Side-chain substitutions in a minibinder designed against TM_1570

The binder covers a largely helical surface of TM_1570, an uncharacterized protein from Thermotoga maritima, where a cluster of aromatic side chains lies among methionines and polar and charged residues. The binder is a helical protein of 94 residues. All structures and binding effects described here are computed, and experiments would be needed to confirm them.

Target sequence: MLEKVYVALIHYPIKGKDGSIISTAVTNLDVHDIARTARTYNLKGYYIVTNLRAQQDMVSKMLKFWREGFGSRYNPSRAESLKLVKLKSYLEDVLEDIESVEGERPLIFFTSAKKRENDISFEEGRRIIIETEKPVLILLGTGWGLPDEILEISDYVLEPIRAQSDFNHLSVRAAAAIIIDRLIGENYARRD

Starting binder sequence: MDVVEDHVDYAKELLEAYIAHNKKDKKFDKKVFKKKADRLKKIYKKFEKTGDKKEFLKDLKKLINEIGKYIDPKEKDFLEVLYSVYNDIKDYFQ

Modelled complex:
Amino acid sequence: MLEKVYVALIHYPIKGKDGSIISTAVTNLDVHDIARTARTYNLKGYYIVTNLRAQQDMVSKMLKFWREGFGSRYNPSRAESLKLVKLKSYLEDVLEDIESVEGERPLIFFTSAKKRENDISFEEGRRIIIETEKPVLILLGTGWGLPDEILEISDYVLEPIRAQSDFNHLSVRAAAAIIIDRLIGENYARRD
Amino acid sequence: MDVVEDHVDYAKELLEAYIAHNKKDKKFDKKVFKKKADRLKKIYKKFEKTGDKKEFLKDLKKLINEIGKYIDPKEKDFLEVLYSVYNDIKDYFQ
């Protein structure tokens, strides 16, 4: 169901370099750029997940400024894209919110820069999204990636975006655009 | 596209939105704010030439502090959003 696709940007729990579980900081560009991508592809929602009170407060003020404040009058297109954004403390809060809106728990798509056993192709992921009656949630990681506890609750693992060696990592904004386009975009662009 | 330039452009947009919001307020000194916005551009151009990350962060923080003196106290949340741009760039440099 293309009209029931959501994305979540996970800032907690996230792997640190040493393998510990950390929180990462939410950046302005990640919020705005992913919101613009999500709006462009007609996603139903974009969740930002952070457990840190200071980060939640900063994101709430930024969202209020651009959605309801004088920023919305200055740049209505930012306001439109940011309407998709919901701030949540934990992934479980996201799952509960989607269930309350859609009537059932979403299929969860785990993303990783690493090749994983039993991952699915983007083509198979697209097929699942089109054919399922369930909502779909695509998880995006920051830092050193989504931890195994998130993998354990995920329904599917997407193949990594093919890139250069392990030195050249995509920003999450770029990864989000590529993943969303490969799962959604060709259906719109190739309808001749 | 340069990540630092994108954040500077975002900060400039924040300042332009603030100016547009307040331009009809007789207490608002538009000339002071325009001068501060121009200084943001100069700070970035200097960084573009030198690559000096520490100097850029110092100059940017100082400019935001100076802007804060002219922000209506009831709009302090706007100033916090401006400071978040400084923090984003600082984190990017790490």

Two binder helices form the starting interface. On helix 1, Tyr10 hydrogen-bonds to target Asn28, His32 and Trp66, Glu13 forms a salt bridge with target Arg78, and Leu14, Ala17, Ala20 and His21 lie along the target's Phe65, Trp66, Phe70 and Tyr74. On helix 4, Asp77 and Glu80 pair with target Lys61, Phe78 and Val81 supply nonpolar contacts, and Ser84 and Asp88 hydrogen-bond to target Asn28. Every substitution below is in the binder, and each variant is built on and compared with the best design so far.

The first variant combines Tyr10→Leu in helix 1 with Asp77→Gln and Val81→Trp in helix 4, and it ranks far lower than the starting design. Leu10 still touches target Asn28 and His32, but it makes none of the tyrosine's three hydrogen bonds and no longer reaches Trp66 or Arg78. Gln77 gives up the salt bridge to target Lys61. Trp81 gains contact with target Phe65, while binder Phe78 loses that contact and Glu80 separates from Lys61, suggesting that the large indole crowds its neighbours. Any of these losses could contribute, and the starting design is retained.

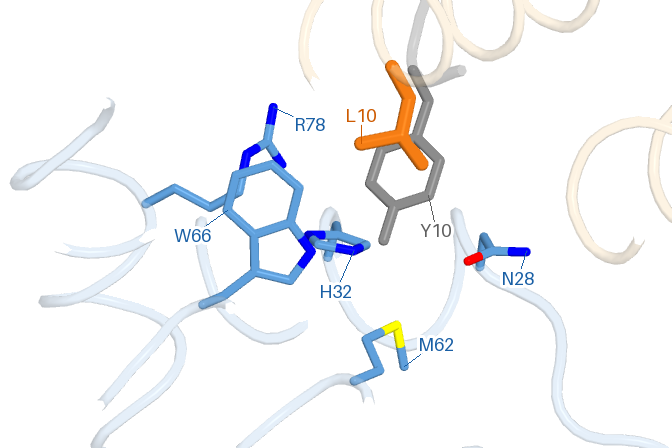
Tyr10→Leu is shown with target Asn28, His32, Met62, Trp66 and Arg78, with the old side chain gray, the new one orange and target residues blue. These views use one predicted model apiece and draw its polar contacts as dashes; some don't hold up in repeat predictions, and the text doesn't count them.

His7→Glu, in helix 1, is predicted to be beneficial. The histidine only rests against target Leu29, whereas the glutamate keeps that contact and adds a hydrogen bond to Asn28. A carboxylate is a good acceptor for an asparagine amide, which may explain the gain, although binder Tyr10 loses its own bond to Asn28. Elsewhere, binder Asp6 meets Leu29 and Val81 leaves target Met62. Glu7 is carried forward.

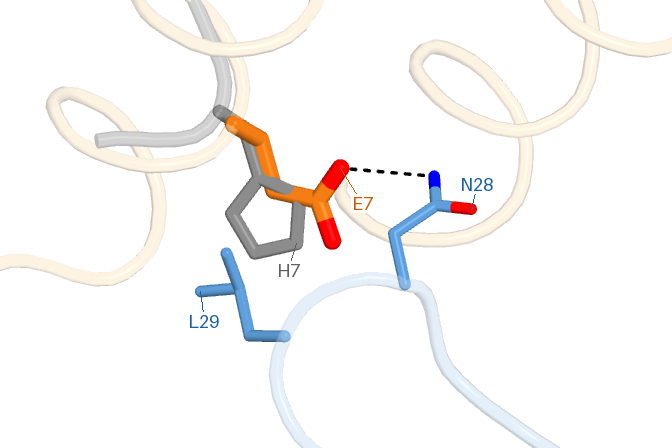
His7→Glu is shown beside target Asn28 and Leu29.

A variant with Tyr18→Trp and His21→Met in helix 1 and Asp88→Thr in helix 4 ranks far lower. Both helix 1 positions keep their contact with target Phe70, and Met21 also reaches Arg73 and Tyr74. Thr88 stays against target Thr27 but loses the aspartate's hydrogen bonds to both the backbone and the side chain of Asn28. Losing this double attachment is the likeliest cause, though it is not tested alone, and a new salt bridge from binder Asp6 to target Arg173 does not compensate. The variant is discarded.

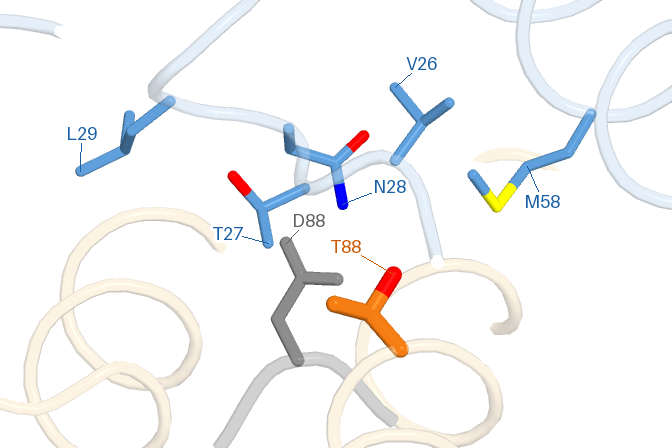
Asp88→Thr is shown with target Val26, Thr27, Asn28, Leu29 and Met58.

Glu80→Asp, in helix 4, is predicted to be neutral. The shorter side chain keeps the salt bridge to target Lys61 but no longer lies against that residue, and binder Phe78 loses a contact with target Phe70. These contacts appear to count for little, and Glu80 stays.

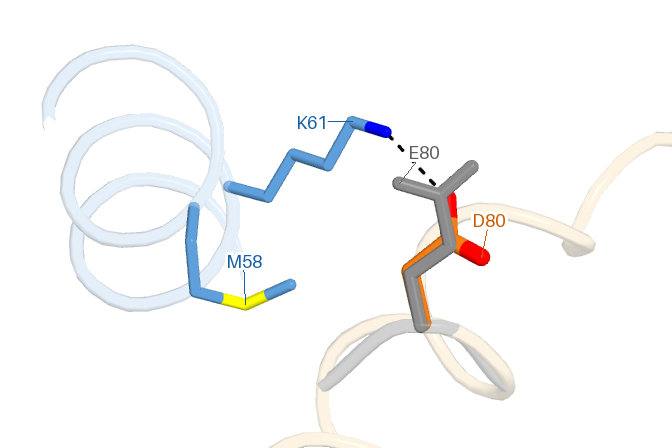
Glu80→Asp is shown near target Met58 and Lys61.

Reversing the charge at the same position, Glu80→Arg, leaves the ranking about unchanged. Arginine cannot form the salt bridge with target Lys61, but its long side chain lies against both Lys61 and Met58. Either the added packing offsets the loss or the ion pair contributes little, as is common for exposed salt bridges. The substitution is not kept.

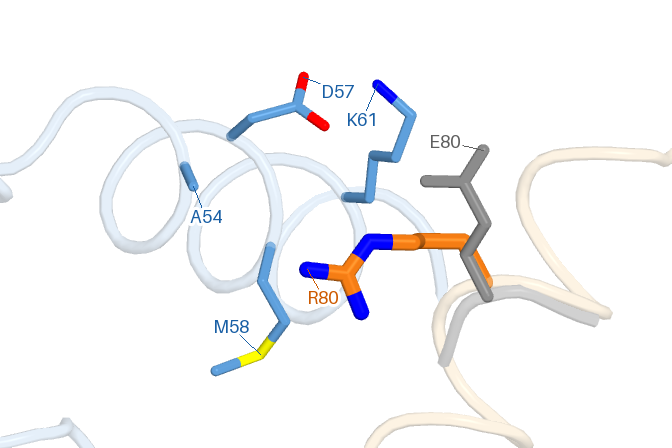
Glu80→Arg is shown with target Ala54, Asp57, Met58 and Lys61.

Asp38→Lys in helix 2, together with Phe78→Leu and Val81→Ile in helix 4, ranks slightly higher. Position 38 has no stable contact with the target in either form. Leu78 keeps target Phe65 but lets go of Phe70, while position 81 shifts from target Lys61 to Met62 and Phe65. Those nonpolar partners suit isoleucine and may outweigh the loss of the salt bridge between binder Asp77 and Lys61, but the individual effects cannot be separated. All three substitutions enter the best design so far.

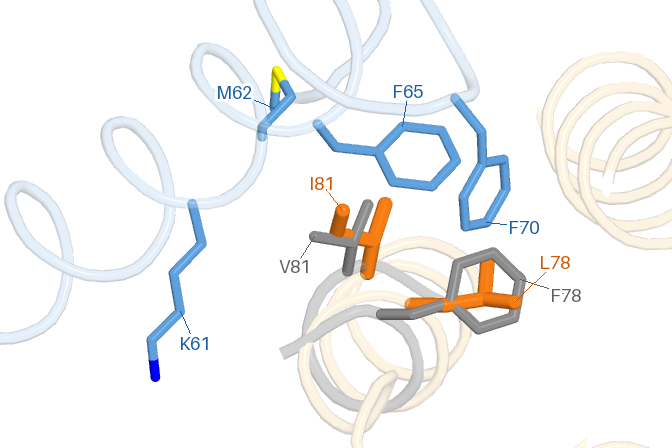
Val81→Ile and Phe78→Leu are shown against target Lys61, Met62, Phe65 and Phe70.

Asp2→Ser, in the loop at the binder's amino terminus, ranks about the same. Neither residue engages the target consistently. A hydrogen bond from binder Glu16 to target Tyr74 disappears without evident cost, and Asp2 is retained.

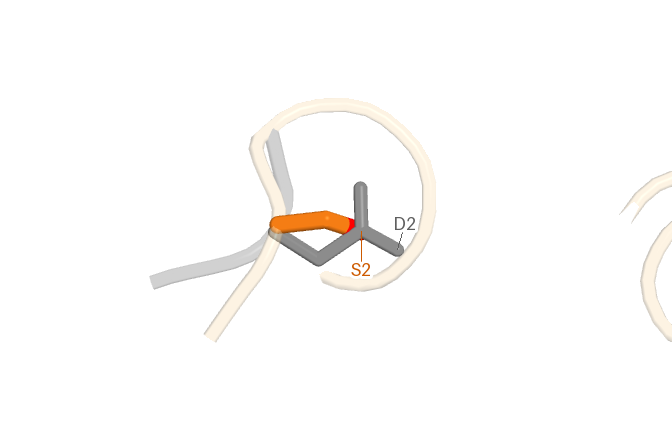
Asp2→Ser is shown with no target residue near enough to be drawn.

The next variant carries Asp6→Glu in helix 1, Val32→Phe and Ala37→Ile in helix 2, and Glu80→Asp in helix 4, and is predicted to be slightly beneficial. Glu6 still touches target Leu29 but brings its negative charge close to Asp33. Positions 32 and 37 remain off the interface, and Asp80, neutral when tried alone, keeps the salt bridge to target Lys61. The contacts do not explain the improvement. All four substitutions are carried forward.

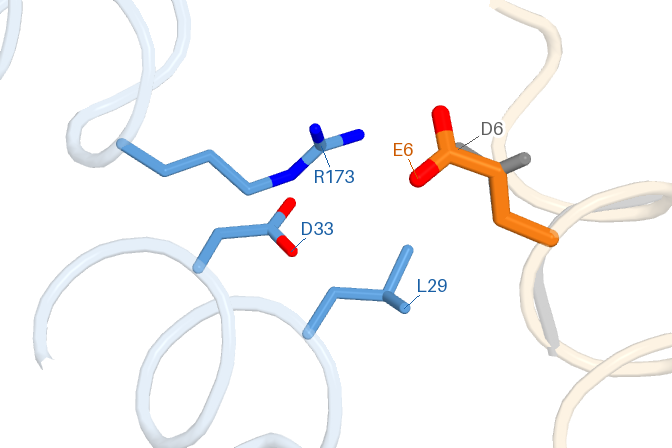
Asp6→Glu is shown with target Leu29, Asp33 and Arg173.

Three helix 4 substitutions, Leu78→Phe, Lys90→Glu and Asp91→Arg, are together predicted to be neutral. The restored Phe78 regains target Phe70 as binder Glu75 loses it. Arg91 rests on target Ala25, which the aspartate only grazed, and position 90 has no lasting partner. Binder Asp77 also recovers its salt bridge to target Lys61. The extra contacts bring no net advantage, which suggests that leucine serves adequately at position 78, and the variant is set aside.

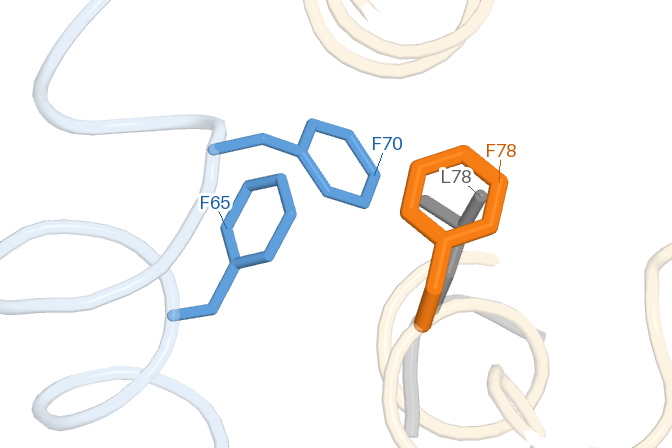
Leu78→Phe is shown beside target Phe65 and Phe70.

Combining Ala17→Leu in helix 1, Lys26→Pro in a loop, and Lys90→Glu and Asp91→Lys in helix 4 gives a variant that ranks lower. Leu17 adds target Trp66 to the alanine's contacts with Phe70 and Tyr74, but binder Glu13 and Glu16 both lose their hold on Tyr74. The larger side chain may displace that ring from helix 1. New hydrogen bonds from Lys91 to the backbone of target Ala25 and from binder His21 to target Arg73 do not rescue the variant. Positions 26 and 90 lie off the interface, although a proline could affect the binder's own conformation. None of these changes is kept.

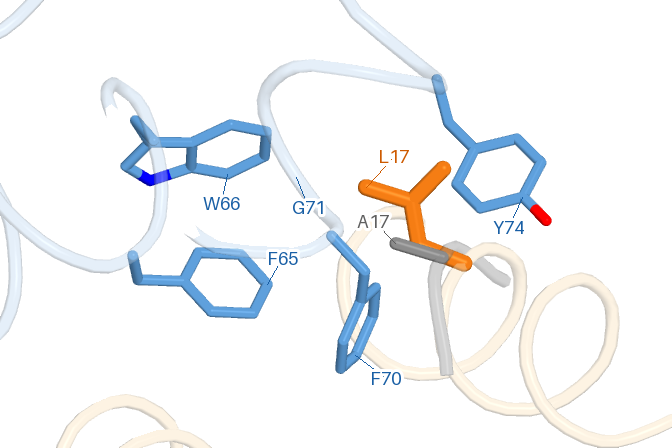
Ala17→Leu is shown among target Phe65, Trp66, Phe70, Gly71 and Tyr74.

Glu7→Ala and Glu16→Asn in helix 1, with Lys30→Glu in helix 2 and Glu66→Lys in helix 3, rank level with the best design so far. Ala7 loses the hydrogen bond to target Asn28 and most contact with Leu29, while Asn16 touches target Tyr74 without bonding to it. The other two positions make no stable contact. Binder Tyr10 regains its bond to Asn28, which may explain why removing the previously beneficial glutamate costs so little here. The variant is not adopted.

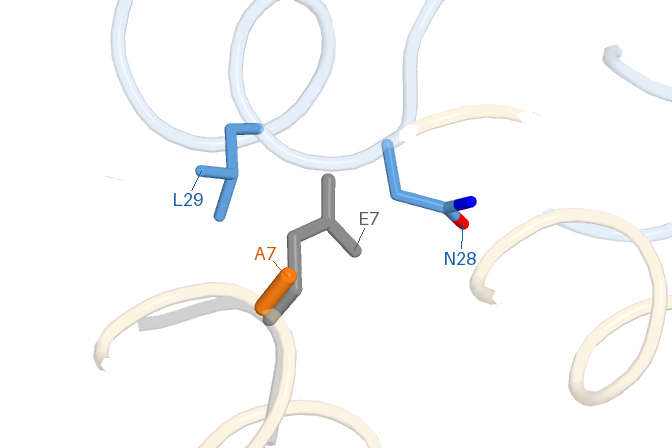
Glu7→Ala is shown next to target Asn28 and Leu29.

The predicted effect of Glu16→Gly, in helix 1, is neutral. Glycine loses the hydrogen bond and nearly all packing with target Tyr74, and binder Tyr18 parts from target Phe70. The side chain at position 16 therefore seems dispensable, so its lost contacts alone probably do not account for the decline of the Leu17 variant. Glu16 remains.

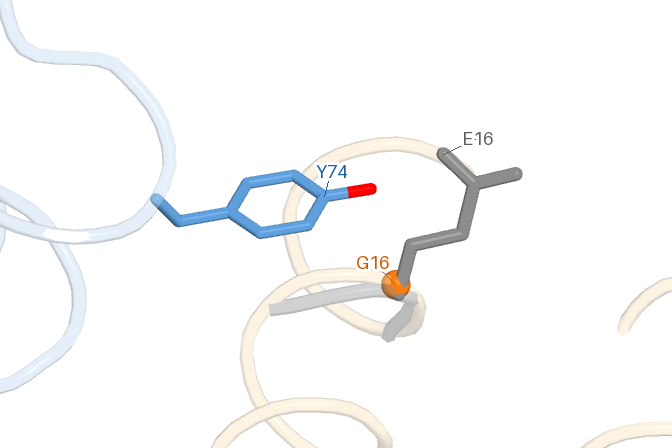
Glu16→Gly is shown with target Tyr74.

With Glu75→Tyr, in the loop before helix 4, the ranking hardly moves. Both residues lie against target Phe70, and binder His21 gains a hydrogen bond to target Arg73. An aromatic partner for Phe70 apparently offers no advantage from this position, and the glutamate is kept.

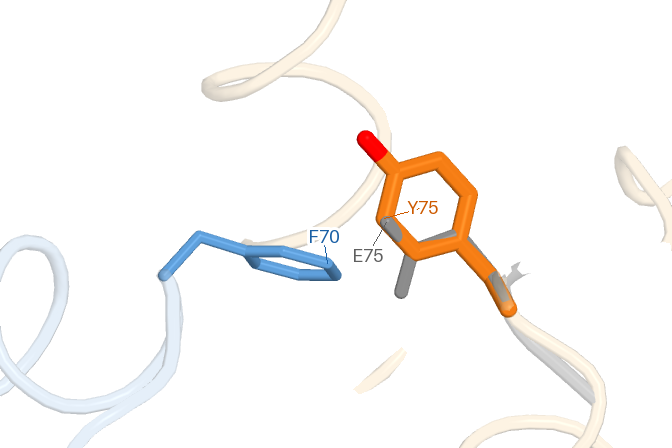
Glu75→Tyr is shown beside target Phe70.

Val3→Trp, at the start of helix 1, is predicted to be neutral. The indole touches target Leu29 just as valine does and finds no further partner, while binder Glu7 loses its hydrogen bond to target Asn28. Added bulk seems to gain little here, and Val3 stays.

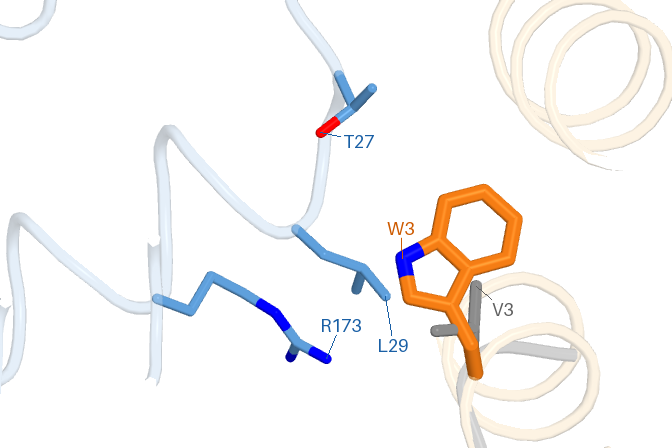
Val3→Trp is shown with target Thr27, Leu29 and Arg173.

A variant with His21→Tyr in helix 1 and Ser84→Asn and Asp88→Ser in helix 4 ranks far lower. Tyr21 keeps the contact with target Phe70 and adds a backbone hydrogen bond to Arg73, and Asn84 preserves the serine's contacts with target Asn28 and Met58. Ser88, however, loses target Thr27 and both hydrogen bonds to Asn28, which it now scarcely reaches. As with threonine, a short neutral hydroxyl side chain appears unable to replace the carboxylate, though the accompanying substitutions may contribute. The variant is discarded.

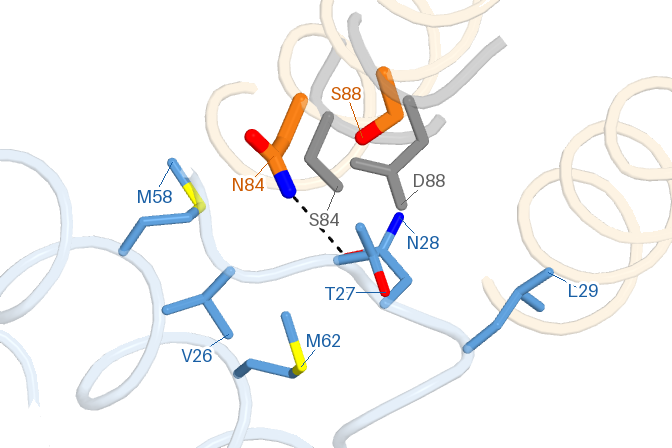
Ser84→Asn and Asp88→Ser are shown with target Val26, Thr27, Asn28, Leu29, Met58 and Met62.

The best design overall carries Asp6→Glu, His7→Glu, Val32→Phe, Ala37→Ile, Asp38→Lys, Phe78→Leu, Glu80→Asp and Val81→Ile. It ranks far higher than the starting design, and its interface is predicted with confidence.

Final binder sequence: MDVVEEEVDYAKELLEAYIAHNKKDKKFDKKFFKKKIKRLKKIYKKFEKTGDKKEFLKDLKKLINEIGKYIDPKEKDLLDILYSVYNDIKDYFQ

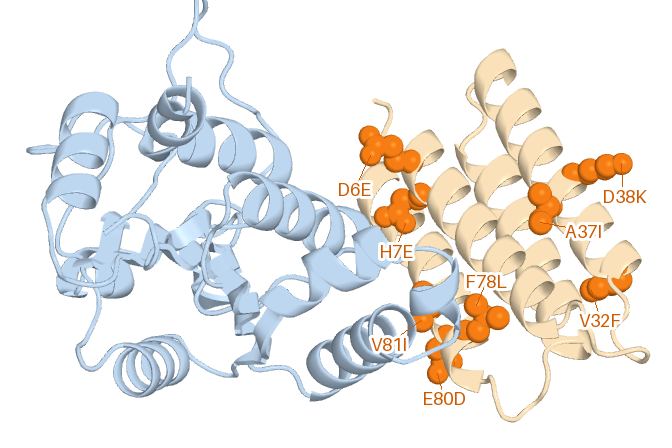
The final complex is shown with the target pale blue, the binder pale orange and the side chains that differ from the start as orange spheres.

Against this target, the predictions favor a binder that surrounds target Asn28 with hydrogen-bonding partners and covers the nearby aromatic cluster with side chains of modest size. Binder Asp88, which bonds to both the backbone and the side chain of Asn28, appears central, supported by Ser84 and by Glu7, the only substitution predicted to be beneficial on its own. The favored designs also keep Tyr10 bonded to target His32 and Trp66, a small Ala17 against Phe70 and Tyr74, leucine or phenylalanine at position 78 against Phe65, and Ile81 against Met62 and Phe65. Binder Glu13, paired with target Arg78, and Leu14, on Phe65 and Trp66, complete the interface, though neither is varied.

Binder positions 2, 3, 16, 75 and 80 tolerate the replacements tried, and no single salt bridge to target Lys61 seems essential. The predictions argue against short hydroxyl residues at position 88, leucine in place of Tyr10, added bulk at position 17 and tryptophan at position 81, with the caution that each of these is inferred from variants carrying several substitutions.